The target is a response regulator transcription factor from Scardovia wiggsiae, possibly just one domain of it: MQLGALHGGGGVFLTPNLVSLVLKNGIRTSSRQYNIKHIQDLFDSLTLKELQIVHFIADGLSNKVIAEKLFITYSSVRRDISKILRKLHMHSRAEIISNWYKANLDL

The starting binder is a nanobody (VHH) of 116 residues: EVQLVESGGGLVQAGGSLRLSCAASGSTSGIKIVGWYRQAPGKQRVVVASILRGTGADYSNSVKGRFTISRDNAKNTVYLQMNSLKPEDTAVYYCWLYKSASRDYWGQGTQVTVSS

Co-folded model of the target and the binder:
């Protein structure tokens, strides 16, 4: 784990607990940050409509309700989800949900 | 409940600009997506621009580079700056706020007409 800490100006005492908190909050493993960024880049490749569908999937909306919110057919939603899965290199709605929440964890 | 009121529509010549505003009132906490949709005559309502929590602003290909969505959280207002307008942009523009599966809100719409 690489250390990256930011300090305020002089006159501040750093206790062991404060140093530990800053390191935990200010440092993430390079491997984790790389994986999150890769997932974020995949989602950034989606069109606006496709990203909206992903948001609805993450909220647990059915394909029928998604179709209603987007003013498209149920069949169109199924085709769009299949396209999203291919673009993201994912195989299921559950995988979309899992990776979406990973990409939106703590910044 | 949330109420949305759009304003700023009107008639403009091609190449011109308009700024749409969407004032939100009521319970505006917990909003995940703010956005603009439009509906051209005889066509379905489609998304134009949105600000998605976690990813920022995004645009349909037809308006990218010409339209800019923004929000002022202190005023609970969402804006759509529309530049280099084309006749194809003629539509009713709707503001939309999304909180959750059963809690999304639409404005009544504002007409934008772009003459050639």
């Amino acid at each position: 784990m690489q250390l990256g800490a930011l300090h305020g100006g002089g006159g501040v005492f750093l206790t062991p607990n404060l140093v530990s908190l800053v390191l935990k909050n200010g440092i993430r493993t390079s491997s984790r940050q790389y994986n999150i960024k890769h997932i974020q880049d995949l989602f950034d490749s989606l069109t606006l409509k496709e990203l909206q569908i992903v948001h609805f999937i993450a909220d647990g909306l059915s394909n029928k309700v998604i179709a209603e919110k987007l003013f498209i057919t149920y069949s169109s939603v199924r085709r769009d989800i299949s396209k999203i899965l291919r673009k993201l290199h994912m195989h299921s709605r559950a995988e979309i949900i899992s990776n979406w929440y990973k990409a939106n964890l703590d910044l | 409940e949330v109420q949305l009121v759009e304003s700023g529509g009107g008639l403009v010549q091609a190449g011109g600009s308009l700024r749409l505003s969407c004032a939100a009132s009521g319970s505006t906490s917990g909003i995940k997506i703010v956005g603009w949709y439009r509906q051209a005559p005889g066509k379905q309502r489609v998304v134009v621009a949105s600000i998605l929590r976690g990813t920022g602003a995004d645009y349909s290909n037809s308006v990218k580079g010409r339209f800019t969505i923004s929000r002022d959280n202190a005023k609970n207002t969402v804006y759509l700056q529309m530049n280099s307008l084309k006749p194809e942009d003629t539509a009713v523009y709707y503001c939309w706020l999304y909180k959750s599966a059963s809690r999304d809100y639409w404005g009544q719409g504002t007409q934008v007409t772009v003459s050639s």

The site is mostly helical. It offers the nonpolar target side chains L48, L51, F56, L61 and F71, the polar Q52 and H55, and the charged D59 and K69. The nanobody meets it with its three CDR loops and part of its framework.

Numbering runs sequentially along each chain and follows no antibody scheme. Every mutation is in the binder, and target residues are marked as such. Each trial is compared with the working design, the best so far. All structures, and all verdicts on whether binding rises, falls or holds, come from computation rather than measurement.

## Trial 1: Y98I

What happens when Y98I puts a branched aliphatic side chain into CDR3?

Prediction: The variant is less likely to bind, by the model. Y98 lies against target F56, D59 and K69 and hydrogen-bonds to that aspartate. The variant has no reliable pose to inspect, but isoleucine offers neither a flat ring nor a hydroxyl.

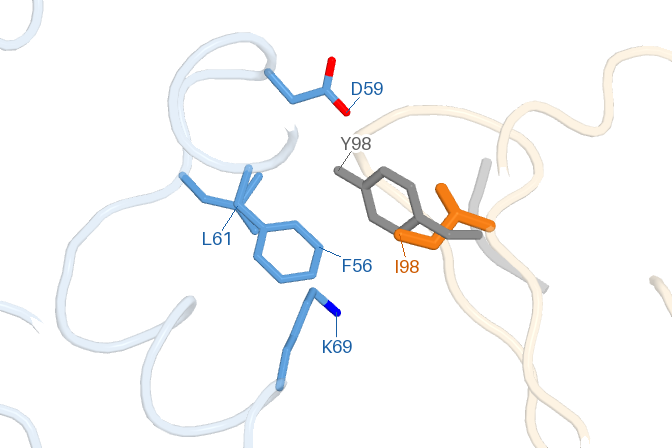
Y98I overlaid on the earlier pose near target F56, D59, L61 and K69, with the old side chain gray, the new one orange and target residues blue. Each close-up shows one of several predicted models, with close polar atoms joined by dashes; the discussion ignores those that don't recur across predictions.

## Trial 2: Y98H

Can another ring serve, as in Y98H?

Prediction: Affinity is expected to fall. No convincing pose emerges. Histidine can donate a hydrogen bond, but may be too short to cover target F56 while reaching target D59.

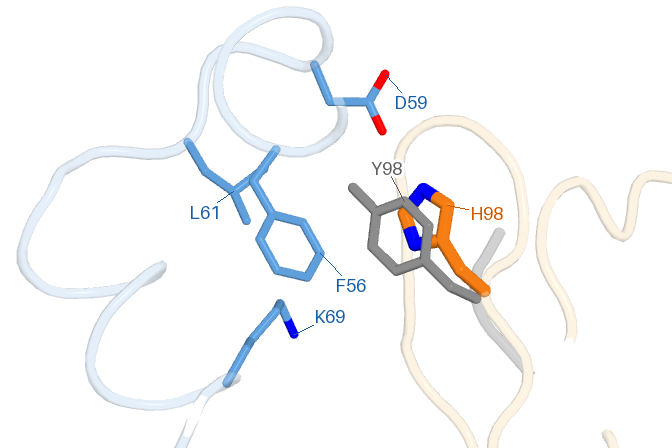
Y98H overlaid on the earlier pose, with target F56, D59, L61 and K69.

## Trial 3: Y98N

How does the small amide of Y98N fare?

Prediction: It is expected to reduce affinity. The modelled placement is uncertain. Asparagine keeps the ability to hydrogen-bond but gives up tyrosine's length and broad nonpolar face.

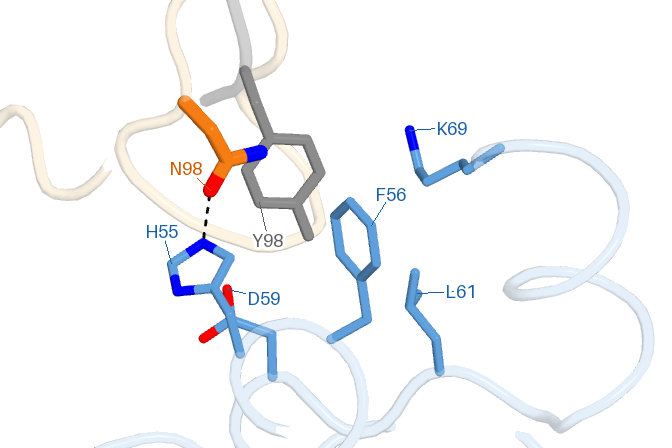
Y98N beside target H55, F56, D59, L61 and K69.

## Trial 4: K32D

What does K32D, a charge reversal in CDR1, do?

Prediction: By the model, binding becomes less likely. K32 rests against target D59 and forms a salt bridge with it. Although the variant's pose is unresolved, an aspartate here would plausibly turn attraction into repulsion.

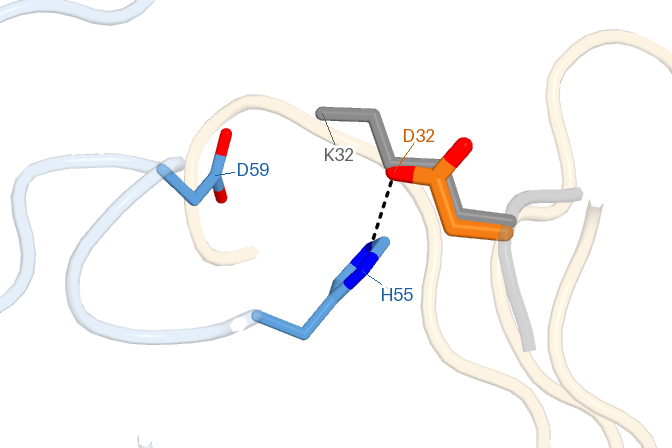
K32D beside target H55 and D59.

## Trial 5: Y98R

What about a positive charge in CDR3, with Y98R?

Prediction: Lower affinity is expected. Arginine could in principle pair with target D59, but it would also sit near the positive target K69 and lacks tyrosine's rigid ring. No dependable pose is available to test either idea.

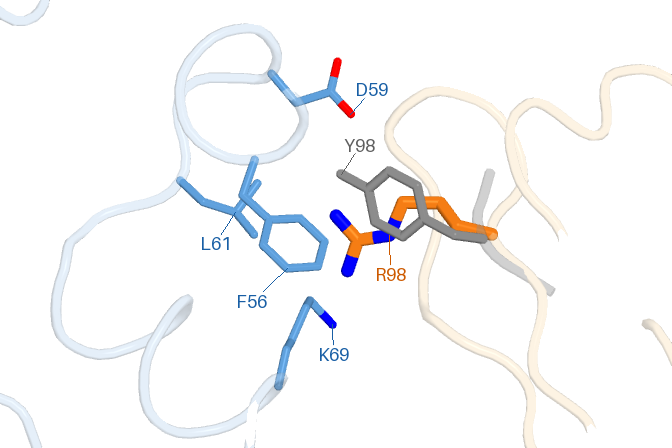
Y98R overlaid on the earlier pose, with target F56, D59, L61 and K69.

## Trial 6: Y98G

What if Y98G removes the side chain altogether?

Prediction: This variant is less likely to bind, by the model, which cannot place it with confidence. Glycine has nothing to set against target F56 or D59 and may also loosen the loop.

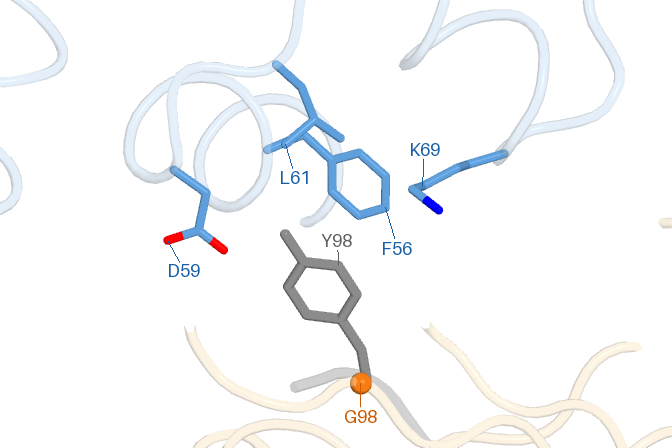
Y98G overlaid on the earlier pose, with target F56, D59, L61 and K69.

## Trial 7: Y98L

Does leucine suit the position, in Y98L?

Prediction: The mutation is expected to reduce affinity, and again the pose is unreliable. Taken together, these substitutions suggest that the position needs tyrosine's combination of length, aromatic surface and a hydrogen-bond donor at the tip.

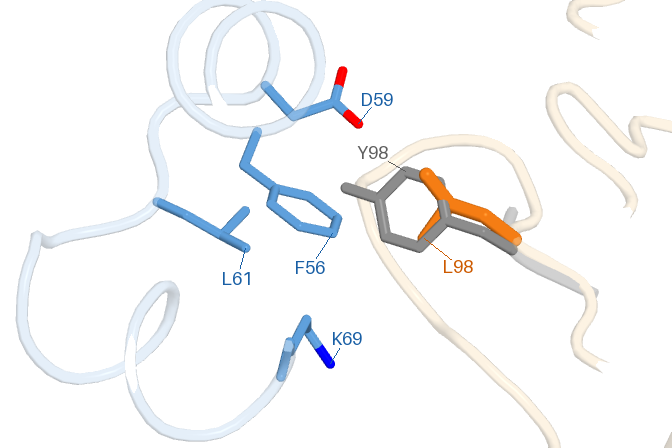
Y98L overlaid on the earlier pose, with target F56, D59, L61 and K69.

## Trial 8: D104L

How does D104L, trading a CDR3 charge for a nonpolar group, turn out?

Prediction: The model makes binding less likely. Binder D104 forms a salt bridge with target K69, which leucine cannot do. That is a reasonable explanation, though no trustworthy pose confirms it.

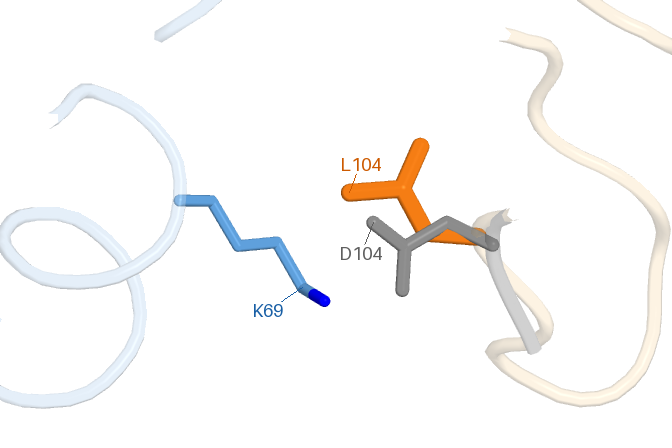
D104L overlaid on the earlier pose, with target K69.

## Trial 9: I33V+D104V

What comes of two valines, I33V+D104V?

Prediction: The pair is expected to reduce affinity. In the working design, I33 in CDR1 touches target H55 and binder D104 pairs with target K69. The variant has no settled pose. Losing the charge again could be enough, but the two effects cannot be separated.

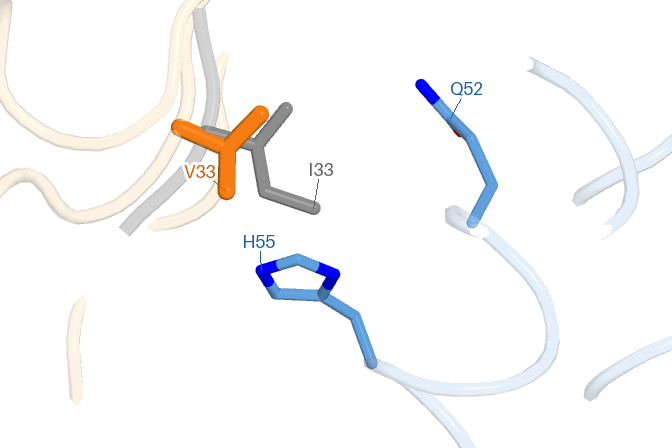
I33V overlaid on the earlier pose, with target Q52 and H55.

## Trial 10: T55Y

What does T55Y do by adding a large ring to CDR2?

Prediction: It is expected to enhance affinity. Threonine only grazes target W100, whereas tyrosine lies against target F43, D44 and W100. Binder D58 also gains a hydrogen bond to the backbone of target L48. The ring probably covers an aromatic patch that threonine is too short to use. T55Y enters the working design.

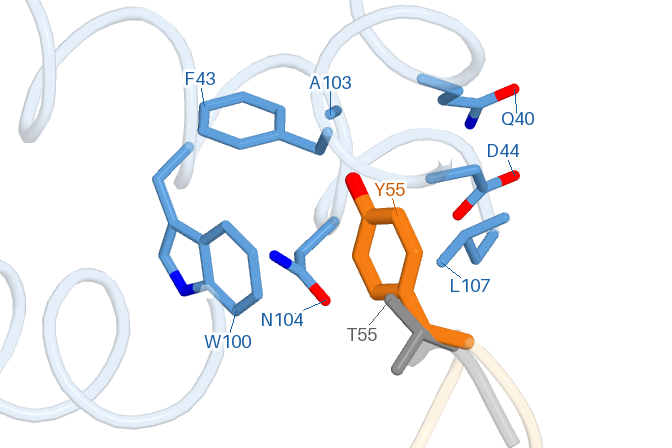
T55Y among target Q40, F43, D44, W100, A103, N104 and L107.

## Trial 11: I33T+G54S

How do two small hydroxyl side chains, I33T+G54S, fare in CDR1 and CDR2?

Prediction: This design is far more likely to bind, by the model. Where I33 rested on target H55, T33 only brushes target Q52 and H55. G54 had no steady partner, while S54 touches target N104.

The neighbors shift too. Binder S50 gains a hydrogen bond to target Q52, and binder L52 settles against that same residue. Y55 trades its packing with target F43 and D44 for a hydrogen bond to the latter, and D58 loses its bond to the target backbone. A better-seated CDR2 may explain the gain, but neither mutation can be credited alone. Both are carried forward.

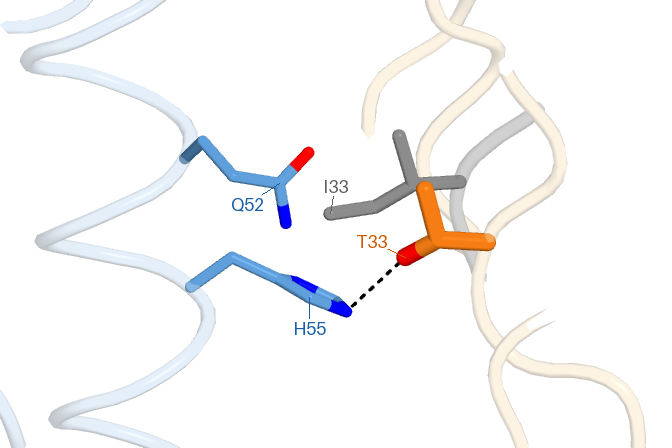
I33T beside target Q52 and H55.

## Trial 12: R53T+Y98W

What follows from R53T+Y98W, shrinking a CDR2 residue and enlarging the CDR3 ring?

Prediction: A large drop in affinity is expected. R53 has only glancing contact with target H55, while Y98 now lies against target F56, D59 and L61 and still hydrogen-bonds to the aspartate. The variant cannot be placed reliably. Earlier trials make Y98W the natural suspect, but R53T may contribute.

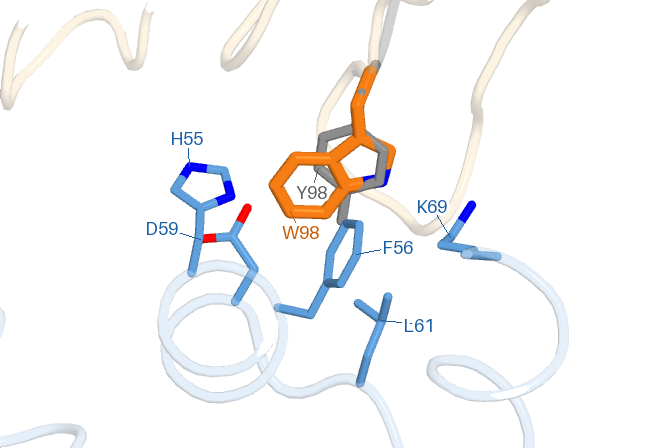
Y98W beside target H55, F56, D59, L61 and K69.

## Trial 13: D58V

What happens when D58V removes a charge from CDR2?

Prediction: Binding becomes more likely, by the model. Both residues contact target L48 and L51, but valine presumably suits those leucines better than a carboxylate that prefers water. Binder K32 and R53 also reach target L107, with R53 hydrogen-bonding to its backbone, while binder L52 leaves target Q52. D58V joins the working design.

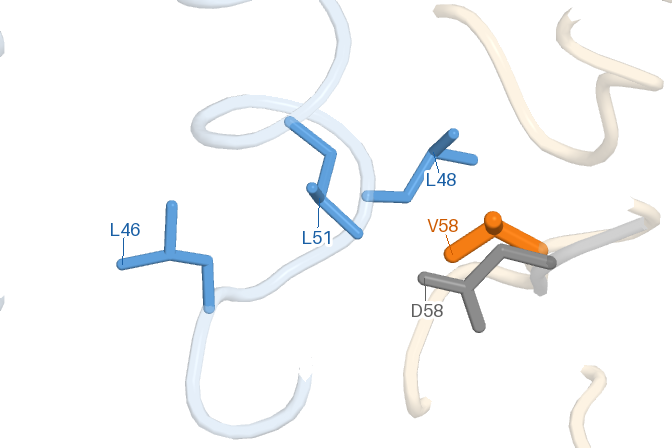
D58V beside target L46, L48 and L51.

## Trial 14: Y55F

Does it matter if Y55F removes a single hydroxyl?

Prediction: Affinity is expected to decrease. Y55 hydrogen-bonds to target D44 and contacts target L51, W100 and L105. Phenylalanine keeps that packing and adds contact with target F43 and D44, but cannot make the hydrogen bond. The hydroxyl appears to be worth more than the extra contact.

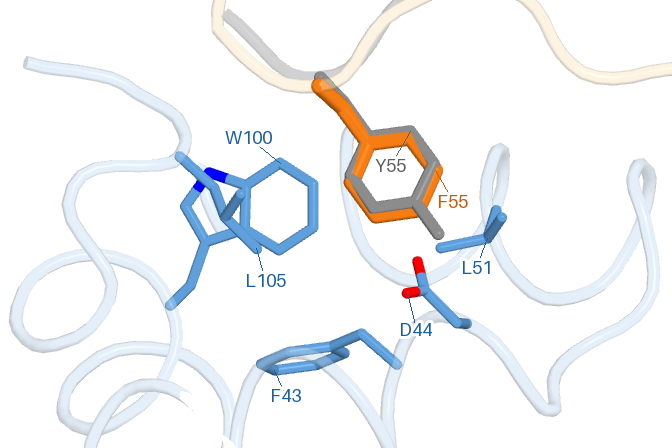
Y55F among target F43, D44, L51, W100 and L105.

## Trial 15: Y55V

And if Y55V replaces the whole ring?

Prediction: The variant is less likely to bind, by the model. Of tyrosine's partners, valine keeps only target W100. Binder R53 also stops packing against target L107, and Y98 against target L61. Like the original threonine, valine seems too short to span this patch.

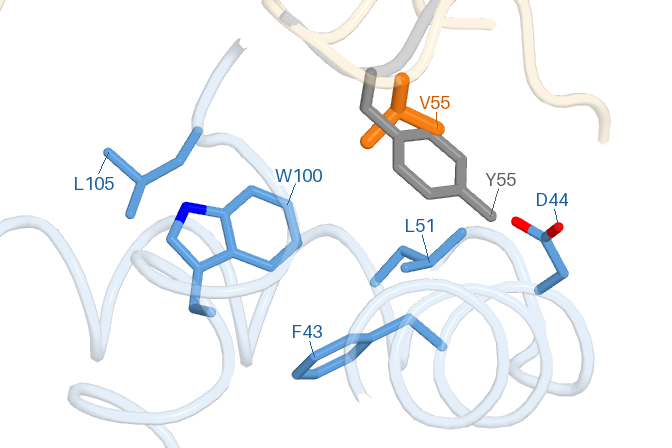
Y55V among target F43, D44, L51, W100 and L105.

## Trial 16: S50V+A101L

What does added nonpolar bulk in CDR2 and CDR3, S50V+A101L, achieve?

Prediction: It is expected to reduce affinity sharply. V50 touches target L48 but gives up serine's hydrogen bond to target Q52. A101 sat against target L61, with its backbone bonded to target K69; the backbone of L101 bonds to target D59 instead.

Binder Y37 and V47 pick up target Q52, but binder L52 leaves target L51, and K32 and R53 lose interactions with target L107. The larger side chains may displace the loops, though the blame cannot be divided.

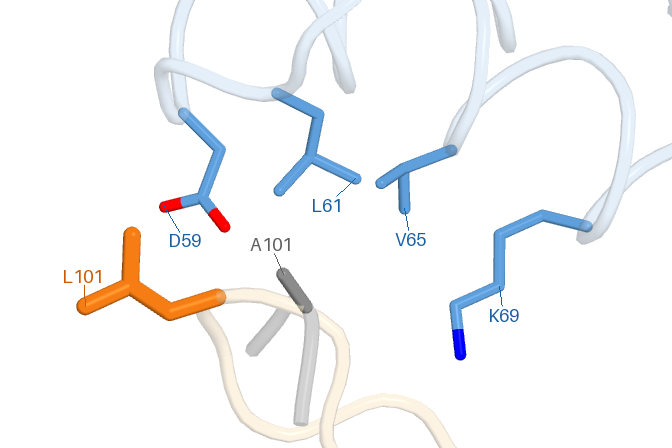
A101L beside target D59, L61, V65 and K69.

## Trial 17: T33V+S100P

How does T33V+S100P fare, removing a hydroxyl from CDR1 and stiffening CDR3?

Prediction: By the model, binding is much less likely. V33 rests on target H55, which threonine only brushed, and P100, like serine, just grazes target D59. These local contacts do not explain the drop.

Elsewhere, K32 shifts its packing from target D59 and L107 to target H55. Binder Y98 and S102 gain contacts with target K69, but Y37 loses its hydrogen bond to that residue's backbone. Proline may reshape CDR3, or position 33 may favor a polar group; this trial cannot say which.

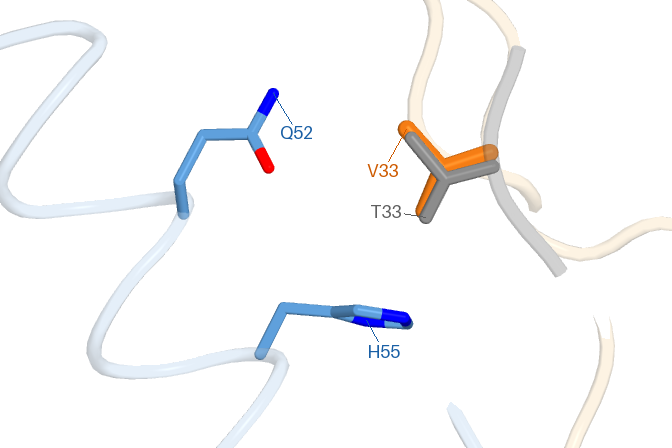
T33V beside target Q52 and H55.

## Trial 18: L52Q

What if L52Q makes a CDR2 position polar?

Prediction: The mutation is expected to reduce affinity greatly. Leucine lies against target L51 and H55, and glutamine keeps only the first. Binder Y37, S50 and R53 all lose hydrogen bonds to the target. New bonds from Y55 to the backbone of target F43 and D44, and contact between Y98 and target H55, apparently do not compensate. Leucine may act as a nonpolar anchor that positions its neighbors.

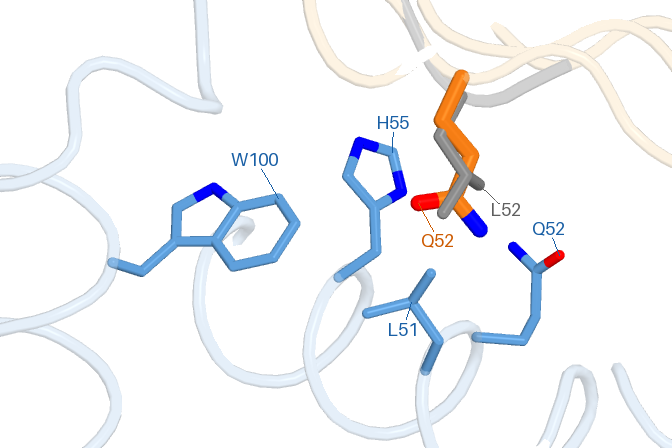
L52Q beside target L51, Q52, H55 and W100.

## Trial 19: R53K

Does it matter which positive side chain CDR2 carries, as in R53K?

Prediction: Affinity is expected to stay about the same. Lysine keeps the contact with target L107 but loses arginine's hydrogen bond to its backbone, so that bond seems to add little. The working design keeps R53.

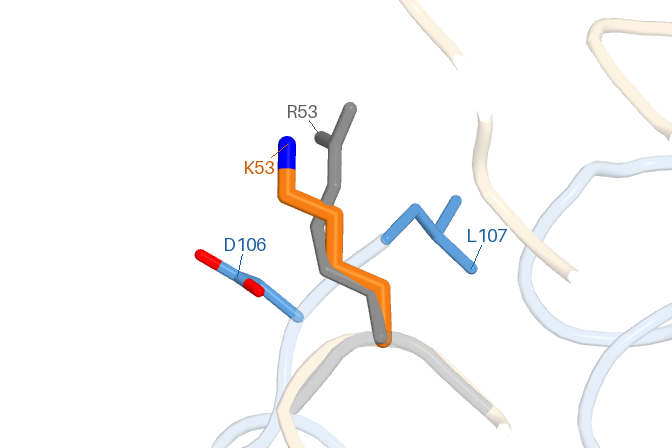
R53K beside target D106 and L107.

## The resulting design

The best design carries I33T+G54S+T55Y+D58V: EVQLVESGGGLVQAGGSLRLSCAASGSTSGIKTVGWYRQAPGKQRVVVASILRSYGAVYSNSVKGRFTISRDNAKNTVYLQMNSLKPEDTAVYYCWLYKSASRDYWGQGTQVTVSS

By the model, it is far more likely to bind than the starting nanobody, and its interface is predicted with confidence.

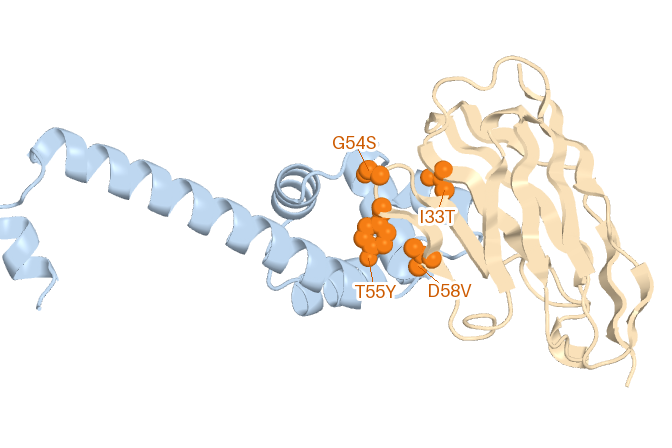
The whole final complex, with the target pale blue, the binder pale orange and side chains that differ from the start as orange spheres.

## What this target wants

The predictions favor tyrosine at two binder positions, each combining ring packing with a hydrogen bond to an aspartate. Y98 covers target F56 and L61 and bonds to target D59. Y55 covers target L51, W100 and L105 and bonds to target D44.

They also favor complementary charges, with binder K32 facing target D59 and binder D104 facing target K69. Nonpolar side chains suit binder position 52, against target L51 and H55, and position 58, against target L48 and L51. Binder T33 and S54 are favored as a pair, and position 53 accepts arginine or lysine. The framework's Y37, R45 and W106 surround target F71, though no trial tests them.

The changes to avoid, by the model, are replacing either tyrosine, reversing the charge at binder position 32, removing it at 104, and putting polar or charged groups such as glutamine at 52 or aspartate at 58. Added bulk at binder positions 50 and 101, and valine at 33 with proline at 100, are strongly disfavored, though only tested as pairs.